How does a protein grip a surface crowded with carboxylates? The site considered here, on the plasmid replication protein RepL domain-containing protein from Campylobacter, is largely helical, with glutamates and aspartates set among leucines and a few aromatic rings. Acidic side chains are comfortable in water, and anything that covers them has to make up for the water it displaces.

The target sequence is: MDKHNFKFNTLTKLFKKILGEKKTLIMELLVENMDENYLVKYTIKEICDELEVSKPTVIQTFKLLEEKAVLTKIKNGLYKLNLSDEL

The binder is a 119-residue nanobody, which starts as: EVQLVESGGGLVKPGGSLRLSCAASGFLISVNKMAWFRQAPGKEREFVSKIKVSGSTDYADSVKGRFTISRDNAKNSLYLQMNSLRAEDTAVYYCARLPINSAQPSDIWGQGTLVTVSS

Computed backbone of the complex, before any changes:
């Protein structure tokens, strides 16, 4: 077993236990699909449909990220992840 | 760089089985919508199957009950198990990453793998 993959999977498991599987998946989707400027072009509905998660769960996750200043809503369907040098 | 590479095609008799593989590089299949399409000679490329990020699957009516799409996130690979093959299944099969909406990057396609079903 690759030791690097074991530690990454363990970190993912930790996030799932802290936040739940659905919120962790939402955050993974945002990071995988951000562009080089940290912009994510998804509506809440599109996320709900693709992940098969409830609208309240997506909204709660976005609210958490916004409260932590990790996510900024630019407009409906366009968000910025504040992950550069601020971390 | 982003790539999709299909393998596993070949010649098989009617009623036989094949398992197609698609190795992805440059992105994670676990958080992308993935699909199989096929194109028979002289025909338009047609949808075969897709798998959402959630893991939910969908199939063209012509392959339901015979084909199974799956993925192995550890190997970053997509699969199509094809059972009870028929002559009309003869085609070049393509692995694809599909965008969720038109604002996302364009489709990414593999080069295809030929499946021939013949006596």
């Amino acid at each position: 077993m690759d030791k690097h993959n074991f530690k990454f999977n363990t970190l993912t498991k930790l996030f799932k236990k802290i936040l739940g599987e659905k919120k962790t998946l939402i955050m993974e989707l945002l990071v995988e699909n951000m562009d080089e400027n940290y912009l994510v072009k998804y509506t809440i509905k599109e996320i709900c449909d693709e992940l098969e998660v409830s609208k309240p769960t997506v909204i709660q996750t976005f609210k958490l990220l916004e409260e932590k200043a990790v996510l900024t809503k630019i407009k409906n369907g366009l968000y910025k992840l504040n992950l550069s040098d601020e971390l | 760089e982003v790539q999709l590479v299909e393998s596993g095609g070949g010649l098989v008799k009617p009623g036989g089985s094949l398992r197609l593989s698609c190795a992805a590089s440059g992105f994670l299949i676990s958080v992308n919508k993935m699909a199989w399409f096929r194109q028979a000679p002289g025909k338009e490329r047609e949808f075969v199957s897709k798998i959402k990020v959630s893991g939910s699957t969908d199939y063209a009516d012509s392959v339901k009950g015979r084909f199974t799409i799956s993925r192995d996130n550890a190997k970053n690979s997509l699969y199509l198990q094809m059972n009870s093959l028929r002559a009309e299944d003869t085609a070049v099969y393509y692995c694809a990453r599909l965008p969720i909406n038109s604002a996302q990057p364009s489709d990414i396609w593999g080069q295809g793998t030929l499946v021939t079903v013949s006596s």

Every structure and outcome below comes from computation rather than measurement. Residues are numbered sequentially along each chain, without an antibody numbering scheme. Each candidate is made from the working design, the best so far, and replaces it only by ranking higher.

The first candidate carries Lys33→Asn in CDR1, following which the target is predicted to be bound less well. The starting lysine lies against target Glu50 and forms a salt bridge with it. Asparagine is shorter and uncharged, and with it the binder has no reliable placement on the target. Losing the charge pair is the likely cause, and lysine stays.

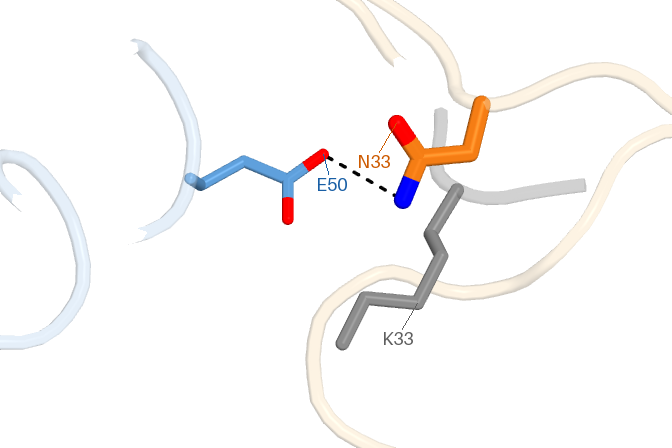
Lys33→Asn beside target Glu50, with the old side chain in gray, the new one in orange and the target in blue. Only one of the repeated predictions is pictured each time, with dashes for its possible hydrogen bonds; the description keeps to bonds found in a majority of the models.

Val53→Arg, in CDR2, probably impairs binding, according to the prediction. Valine nestles against target Leu25, Glu50 and Leu51 while its backbone hydrogen-bonds to Glu50. The arginine variant gives no dependable complex. A positive charge may look attractive on an acidic target, but this spot is partly lined with leucines and seems to suit a compact, nonpolar group.

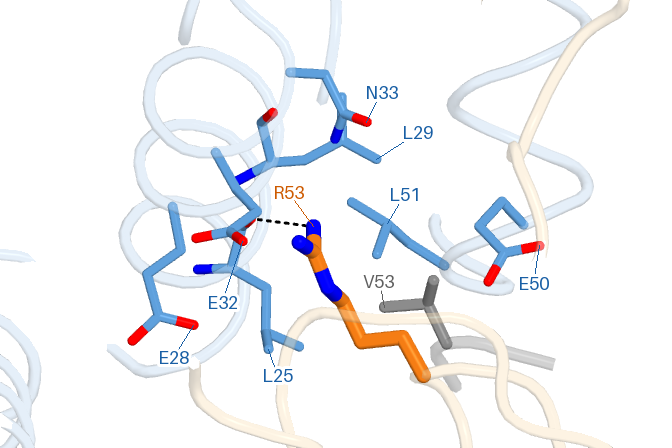
Val53→Arg among target residues including Leu25, Leu29, Glu50 and Leu51.

In the model, Val53→Glu appears to leave the binder worse at binding the target. Again, no clear docking arrangement emerges. Glutamate would put a charge beside the target's leucines, and a repulsive one beside its Glu50. With both charges faring poorly, valine's hydrophobic character looks like the useful property, and it is kept.

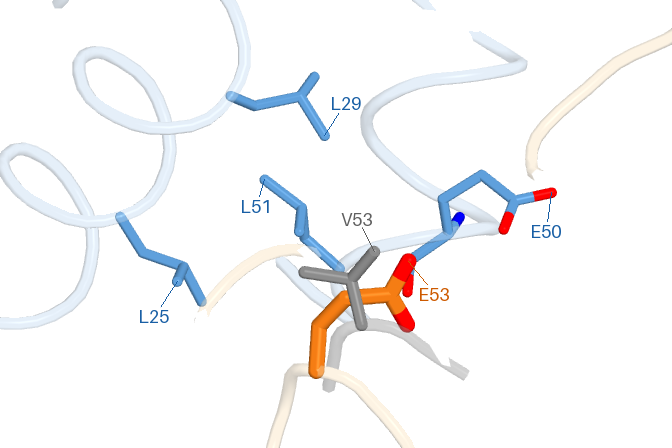
Val53→Glu with target Leu25, Leu29, Glu50 and Leu51.

Lys33→Glu, paired with Asn101→Asp in CDR3, is computed to be an affinity-reducing change. Beforehand, the lysine pairs with target Glu50, and the asparagine hydrogen-bonds to target Glu46 and the backbone of target Lys41. Afterward, the binder's position is uncertain. Each substitution would set one carboxylate facing another, so repulsion is plausible, though the blame cannot be divided between them. Neither is kept.

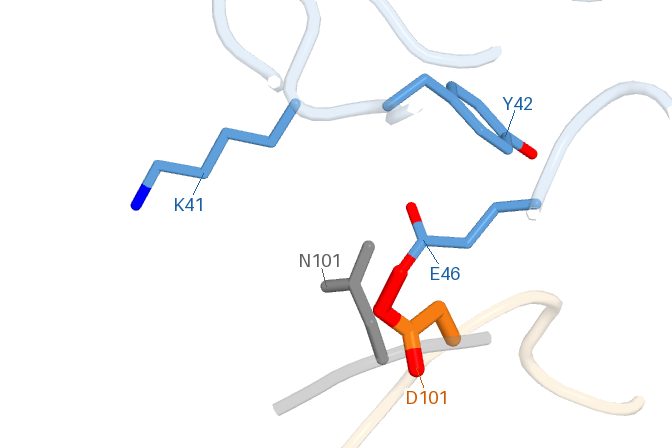
Asn101→Asp with target Lys41, Tyr42 and Glu46.

Leu28→Arg in CDR1, assessed against the target, gives a predicted gain in affinity. Leucine rests on target Glu32 and hydrogen-bonds to it through the backbone. Arginine keeps that bond, adds a salt bridge to target Glu28 and lies against target Phe8. Its long, positively tipped side chain seems well matched to this mix of ring and acid. Elsewhere, binder Ile100 picks up a contact with target Leu29. Arg28 joins the working design.

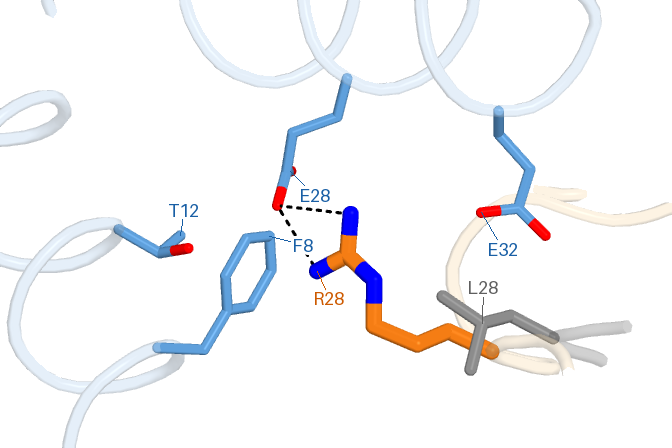
Leu28→Arg with target Phe8, Thr12, Glu28 and Glu32.

Introduced into that design, Arg28→Met produces a loss in modelled binding. Methionine only grazes target Asn5, Phe8 and Glu32, the salt bridge to target Glu28 is gone, and binder Ile100 leaves target Leu29. Length and flexibility alone apparently cannot replace the charge, so arginine remains.

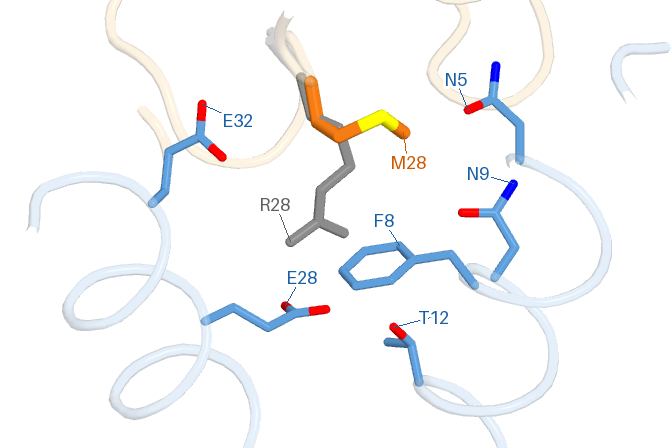
Arg28→Met with target residues including Asn5, Phe8, Glu28 and Glu32.

Following Lys52→Arg in CDR2, the target is expected to be held less tightly. Lysine hydrogen-bonds to the backbone of target Asp49 and leans on Glu50, whereas arginine makes only glancing contact with target Glu50 and Glu52. Binder Ile100 also loses target Leu29. The charge is unchanged, which suggests that the broad guanidinium group fits poorly where lysine's small tip sits. Lysine is retained.

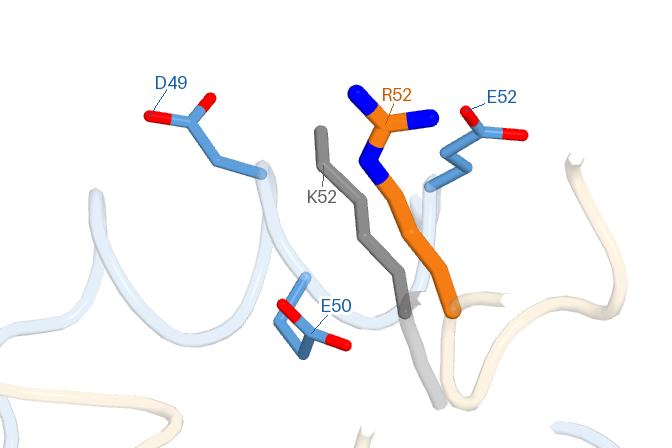
Lys52→Arg with target Asp49, Glu50 and Glu52.

Val31→Leu, in CDR1, is predicted to improve binding. Both side chains sit against target Glu28 and Glu32, and the only other difference is that binder Val53 loses touch with target Leu25. Leucine may cover the glutamates' carbon stems more fully, but the contacts do not establish a reason. Leu31 is carried forward.

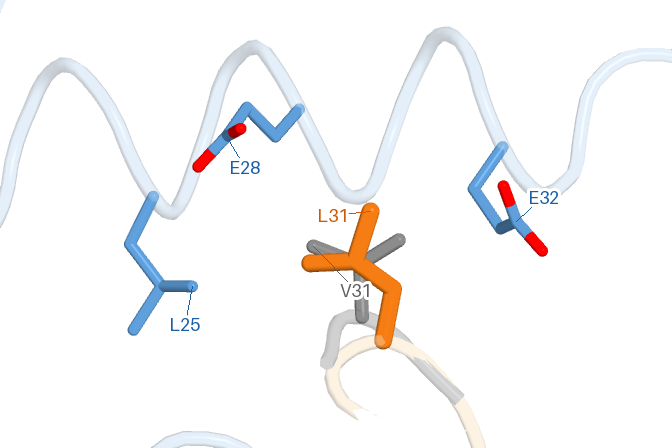
Val31→Leu with target Leu25, Glu28 and Glu32.

In the model, Asn101→Ser together with Ser106→Asn, both in CDR3, appears to make the binder better at holding the target. Ser101 preserves the hydrogen bonds to target Glu46 and the Lys41 backbone, and its close packing shifts from Glu46 to target Tyr42. Binder position 106 has no consistent contact before or after. The visible change is at 101, but neither substitution is tested alone, so the credit belongs to the pair. Both enter the working design.

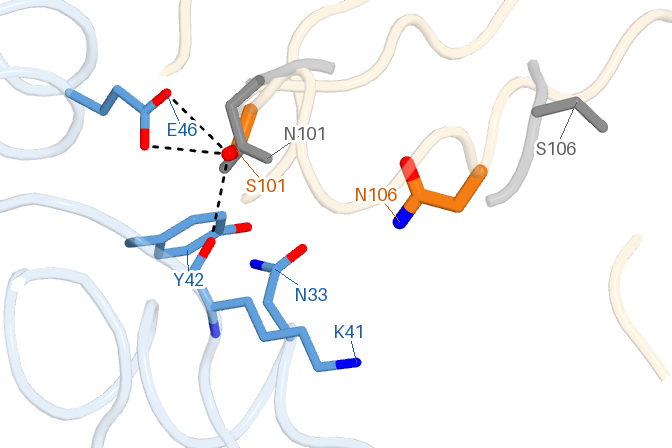
Asn101→Ser and Ser106→Asn with target Asn33, Lys41, Tyr42 and Glu46.

For the modelled complex, Ser56→Thr in CDR2 is a roughly affinity-neutral change. Either residue offers a hydroxyl to target Glu52, and threonine's extra methyl group finds no new partner. Serine stays.

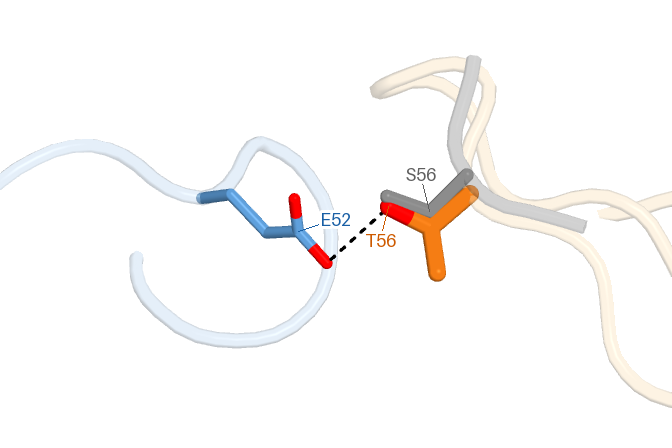
Ser56→Thr beside target Glu52.

The Asn106→Gly candidate shows essentially no change in predicted affinity. Neither residue engages the target steadily. Nearby, binder Ile100 gains target Leu29 and binder Gln104 gains target Tyr42, while binder Ser101 loses its bond to the target Lys41 backbone. These shifts may offset one another, and the side chain at 106 appears dispensable at this stage. The working design keeps asparagine.

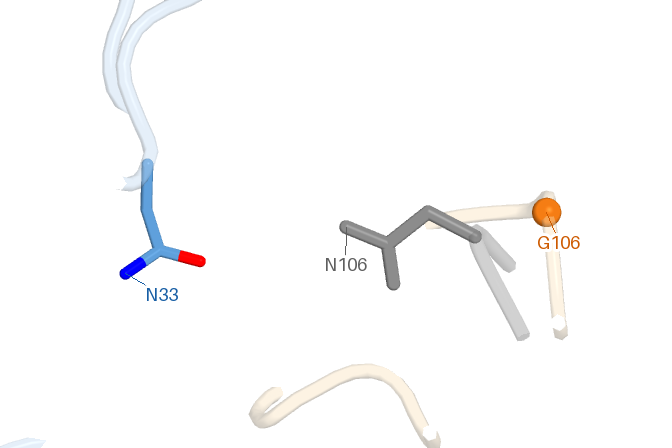
Asn106→Gly near target Asn33.

Placed in the working design, Lys52→Asn produces a computed loss in binding. Here the lysine bonds to the target's Asp49 backbone, rests on its Glu50 and forms a salt bridge with its Glu52. Asparagine retains only the Glu50 contact, and binder Ser54 loses its hydrogen bond to target Glu52 as well. Taken with the arginine result, this suggests that the position needs lysine's combination of reach, charge and shape.

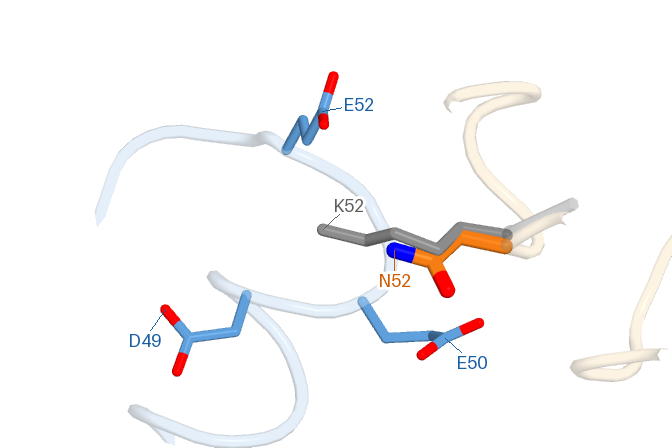
Lys52→Asn with target Asp49, Glu50 and Glu52.

After Asn32→Gln in CDR1, the target is predicted to be bound about as well as before. The binder's asparagine hydrogen-bonds to target Glu32, while the longer glutamine bonds to target Asn33 instead. One polar contact seems to be worth about as much as the other, and the working design is unchanged.

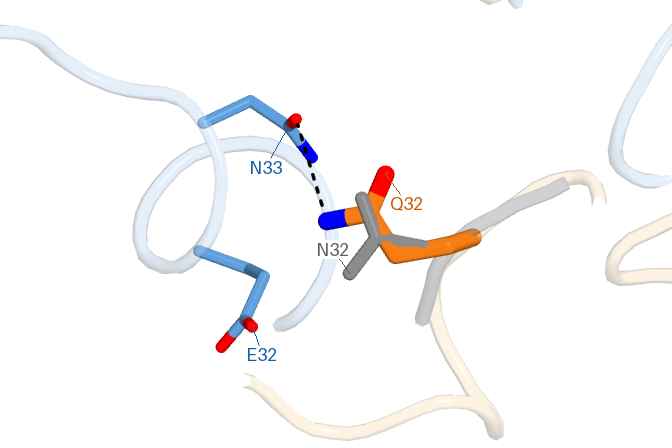
Asn32→Gln with target Glu32 and Asn33.

Ser54→Lys, in CDR2, is expected to impair binding severely. Serine sits close against target Leu51 and Glu52, making a backbone-to-backbone hydrogen bond with target Glu50 and another hydrogen bond to Glu52. Lysine keeps the packing but loses both bonds. Binder Lys52 also loses its salt bridge to target Glu52, although binder Ile100 gains target Leu29. The long side chain probably disturbs a close fit that the added charge cannot pay for, and serine is kept.

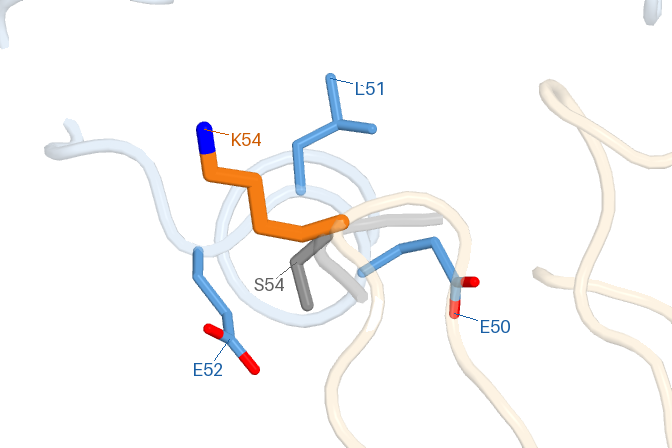
Ser54→Lys with target Glu50, Leu51 and Glu52.

In the model, Asn32→Leu appears to leave the binder far worse at binding. Leucine is similar in size and still touches target Glu32, but cannot hydrogen-bond to it. Covering a carboxylate without offering it a partner is likely to be costly. Since glutamine is tolerated, polarity seems to matter more here than exact length. Asparagine stays.

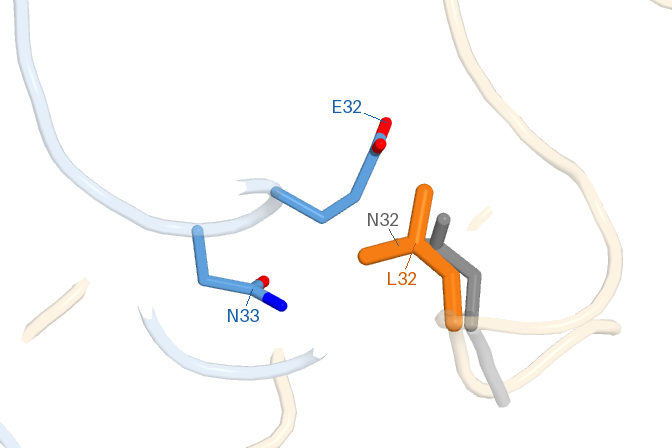
Asn32→Leu with target Glu32 and Asn33.

The CDR1 pair Phe27→Lys and Arg28→Phe is predicted to be about neutral for affinity. Phe28 gives up arginine's salt bridge to target Glu28 and its contact with target Phe8, but lies against target Glu32 and keeps the backbone bond to it. At binder position 27, phenylalanine hardly reaches that glutamate, whereas lysine settles against it and hydrogen-bonds to its backbone. The loop's net charge is preserved, and gains at one position may balance losses at the other. The pair is not adopted.

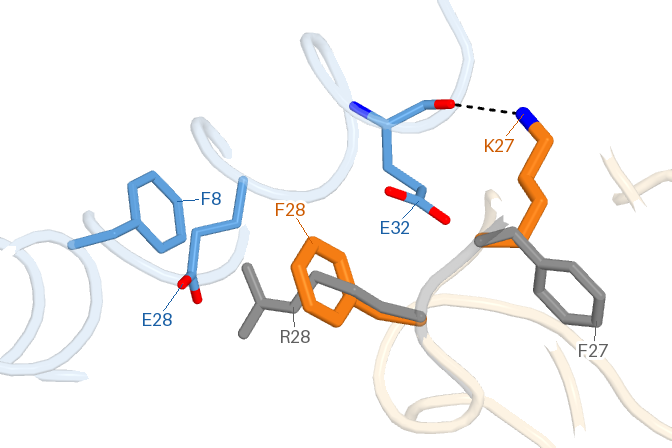
Phe27→Lys and Arg28→Phe with target Phe8, Glu28 and Glu32.

Ser102→Pro in CDR3 registers a gain in computed affinity. Both residues merely brush target Glu46, and the difference shows up two positions along, where binder Gln104 gains hydrogen bonds to the backbones of target Asn33 and Lys41 and a contact with Tyr42. Proline restricts backbone motion, so it may hold the loop in a shape that presents the glutamine well. Pro102 is carried forward.

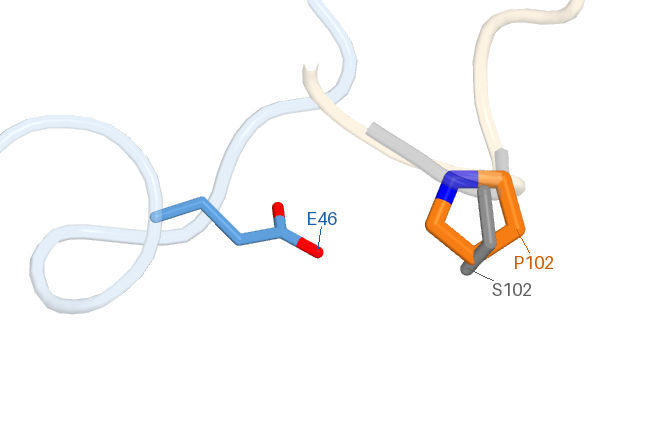
Ser102→Pro near target Glu46.

Introduced into the working design, Lys33→Arg produces no appreciable change in predicted binding. Arginine reproduces both the packing and the salt bridge with target Glu50. Unlike binder position 52, this one seems to accept either positive side chain. Lysine remains.

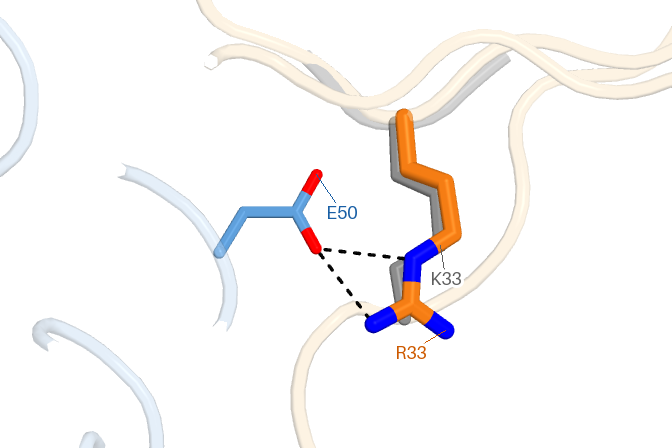
Lys33→Arg beside target Glu50.

Following Ile100→Asp in CDR3, the target is predicted to be bound far more weakly. Isoleucine lies against target Tyr42 and Glu50, and with aspartate no trustworthy arrangement of the complex is found. The substitution removes a hydrophobic surface and would bring a negative charge close to target Glu50, and either effect could account for the drop. Isoleucine is retained.

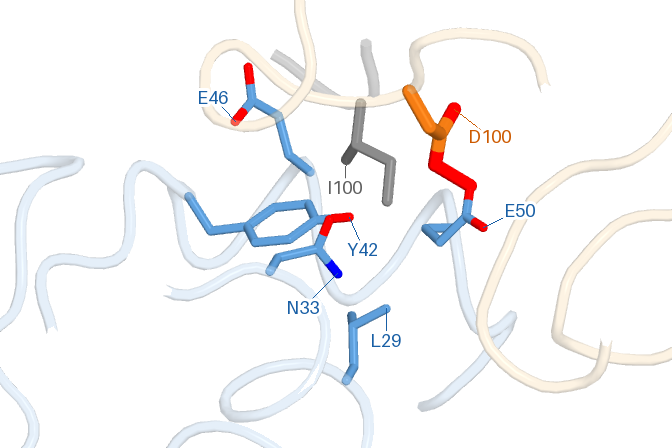
Ile100→Asp with target Leu29, Asn33, Tyr42, Glu46 and Glu50.

The best design of the series combines Leu28→Arg, Val31→Leu, Asn101→Ser, Ser102→Pro and Ser106→Asn. It ranks far above the start, and its interface is predicted with confidence. In this complex, binder Arg28 forms salt bridges with both target Glu28 and Glu32, and binder Asn106 hydrogen-bonds to target Asn33.

Its sequence is: EVQLVESGGGLVKPGGSLRLSCAASGFRISLNKMAWFRQAPGKEREFVSKIKVSGSTDYADSVKGRFTISRDNAKNSLYLQMNSLRAEDTAVYYCARLPISPAQPNDIWGQGTLVTVSS

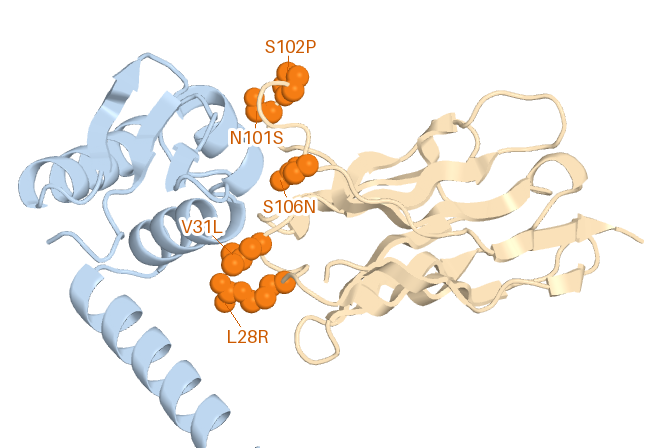
The whole final complex, with the target in pale blue, the binder in pale orange and the side chains that differ from the start as orange spheres.

Against this target, the predictions favor positive charge placed where it can meet a particular carboxylate. In CDR1, that means arginine at 28 facing target Glu28 and Glu32, although lysine at 27 with phenylalanine at 28 does about as well, and lysine or arginine at 33 facing target Glu50. Between them, leucine is preferred to valine at 31, and position 32 calls for a hydrogen-bonding amide.

In CDR2, the predictions favor a close fit along target Asp49 to Glu52, with the binder supplying lysine specifically at 52, a compact hydrophobic residue at 53, serine at 54 and a small hydroxyl side chain at 56. In CDR3, they favor isoleucine at 100 against target Tyr42, serine at 101 (tested alongside Asn106) and proline at 102, with Gln104 bonding to the target's backbone.

The changes to avoid are acidic residues facing the target's Glu46 and Glu50, either charge at binder position 53, a nonpolar side chain at 32 and a long one at 54. Even on so acidic a surface, extra positive charge is predicted to hurt when it costs the binder a snug contact or well-placed hydrogen bonds.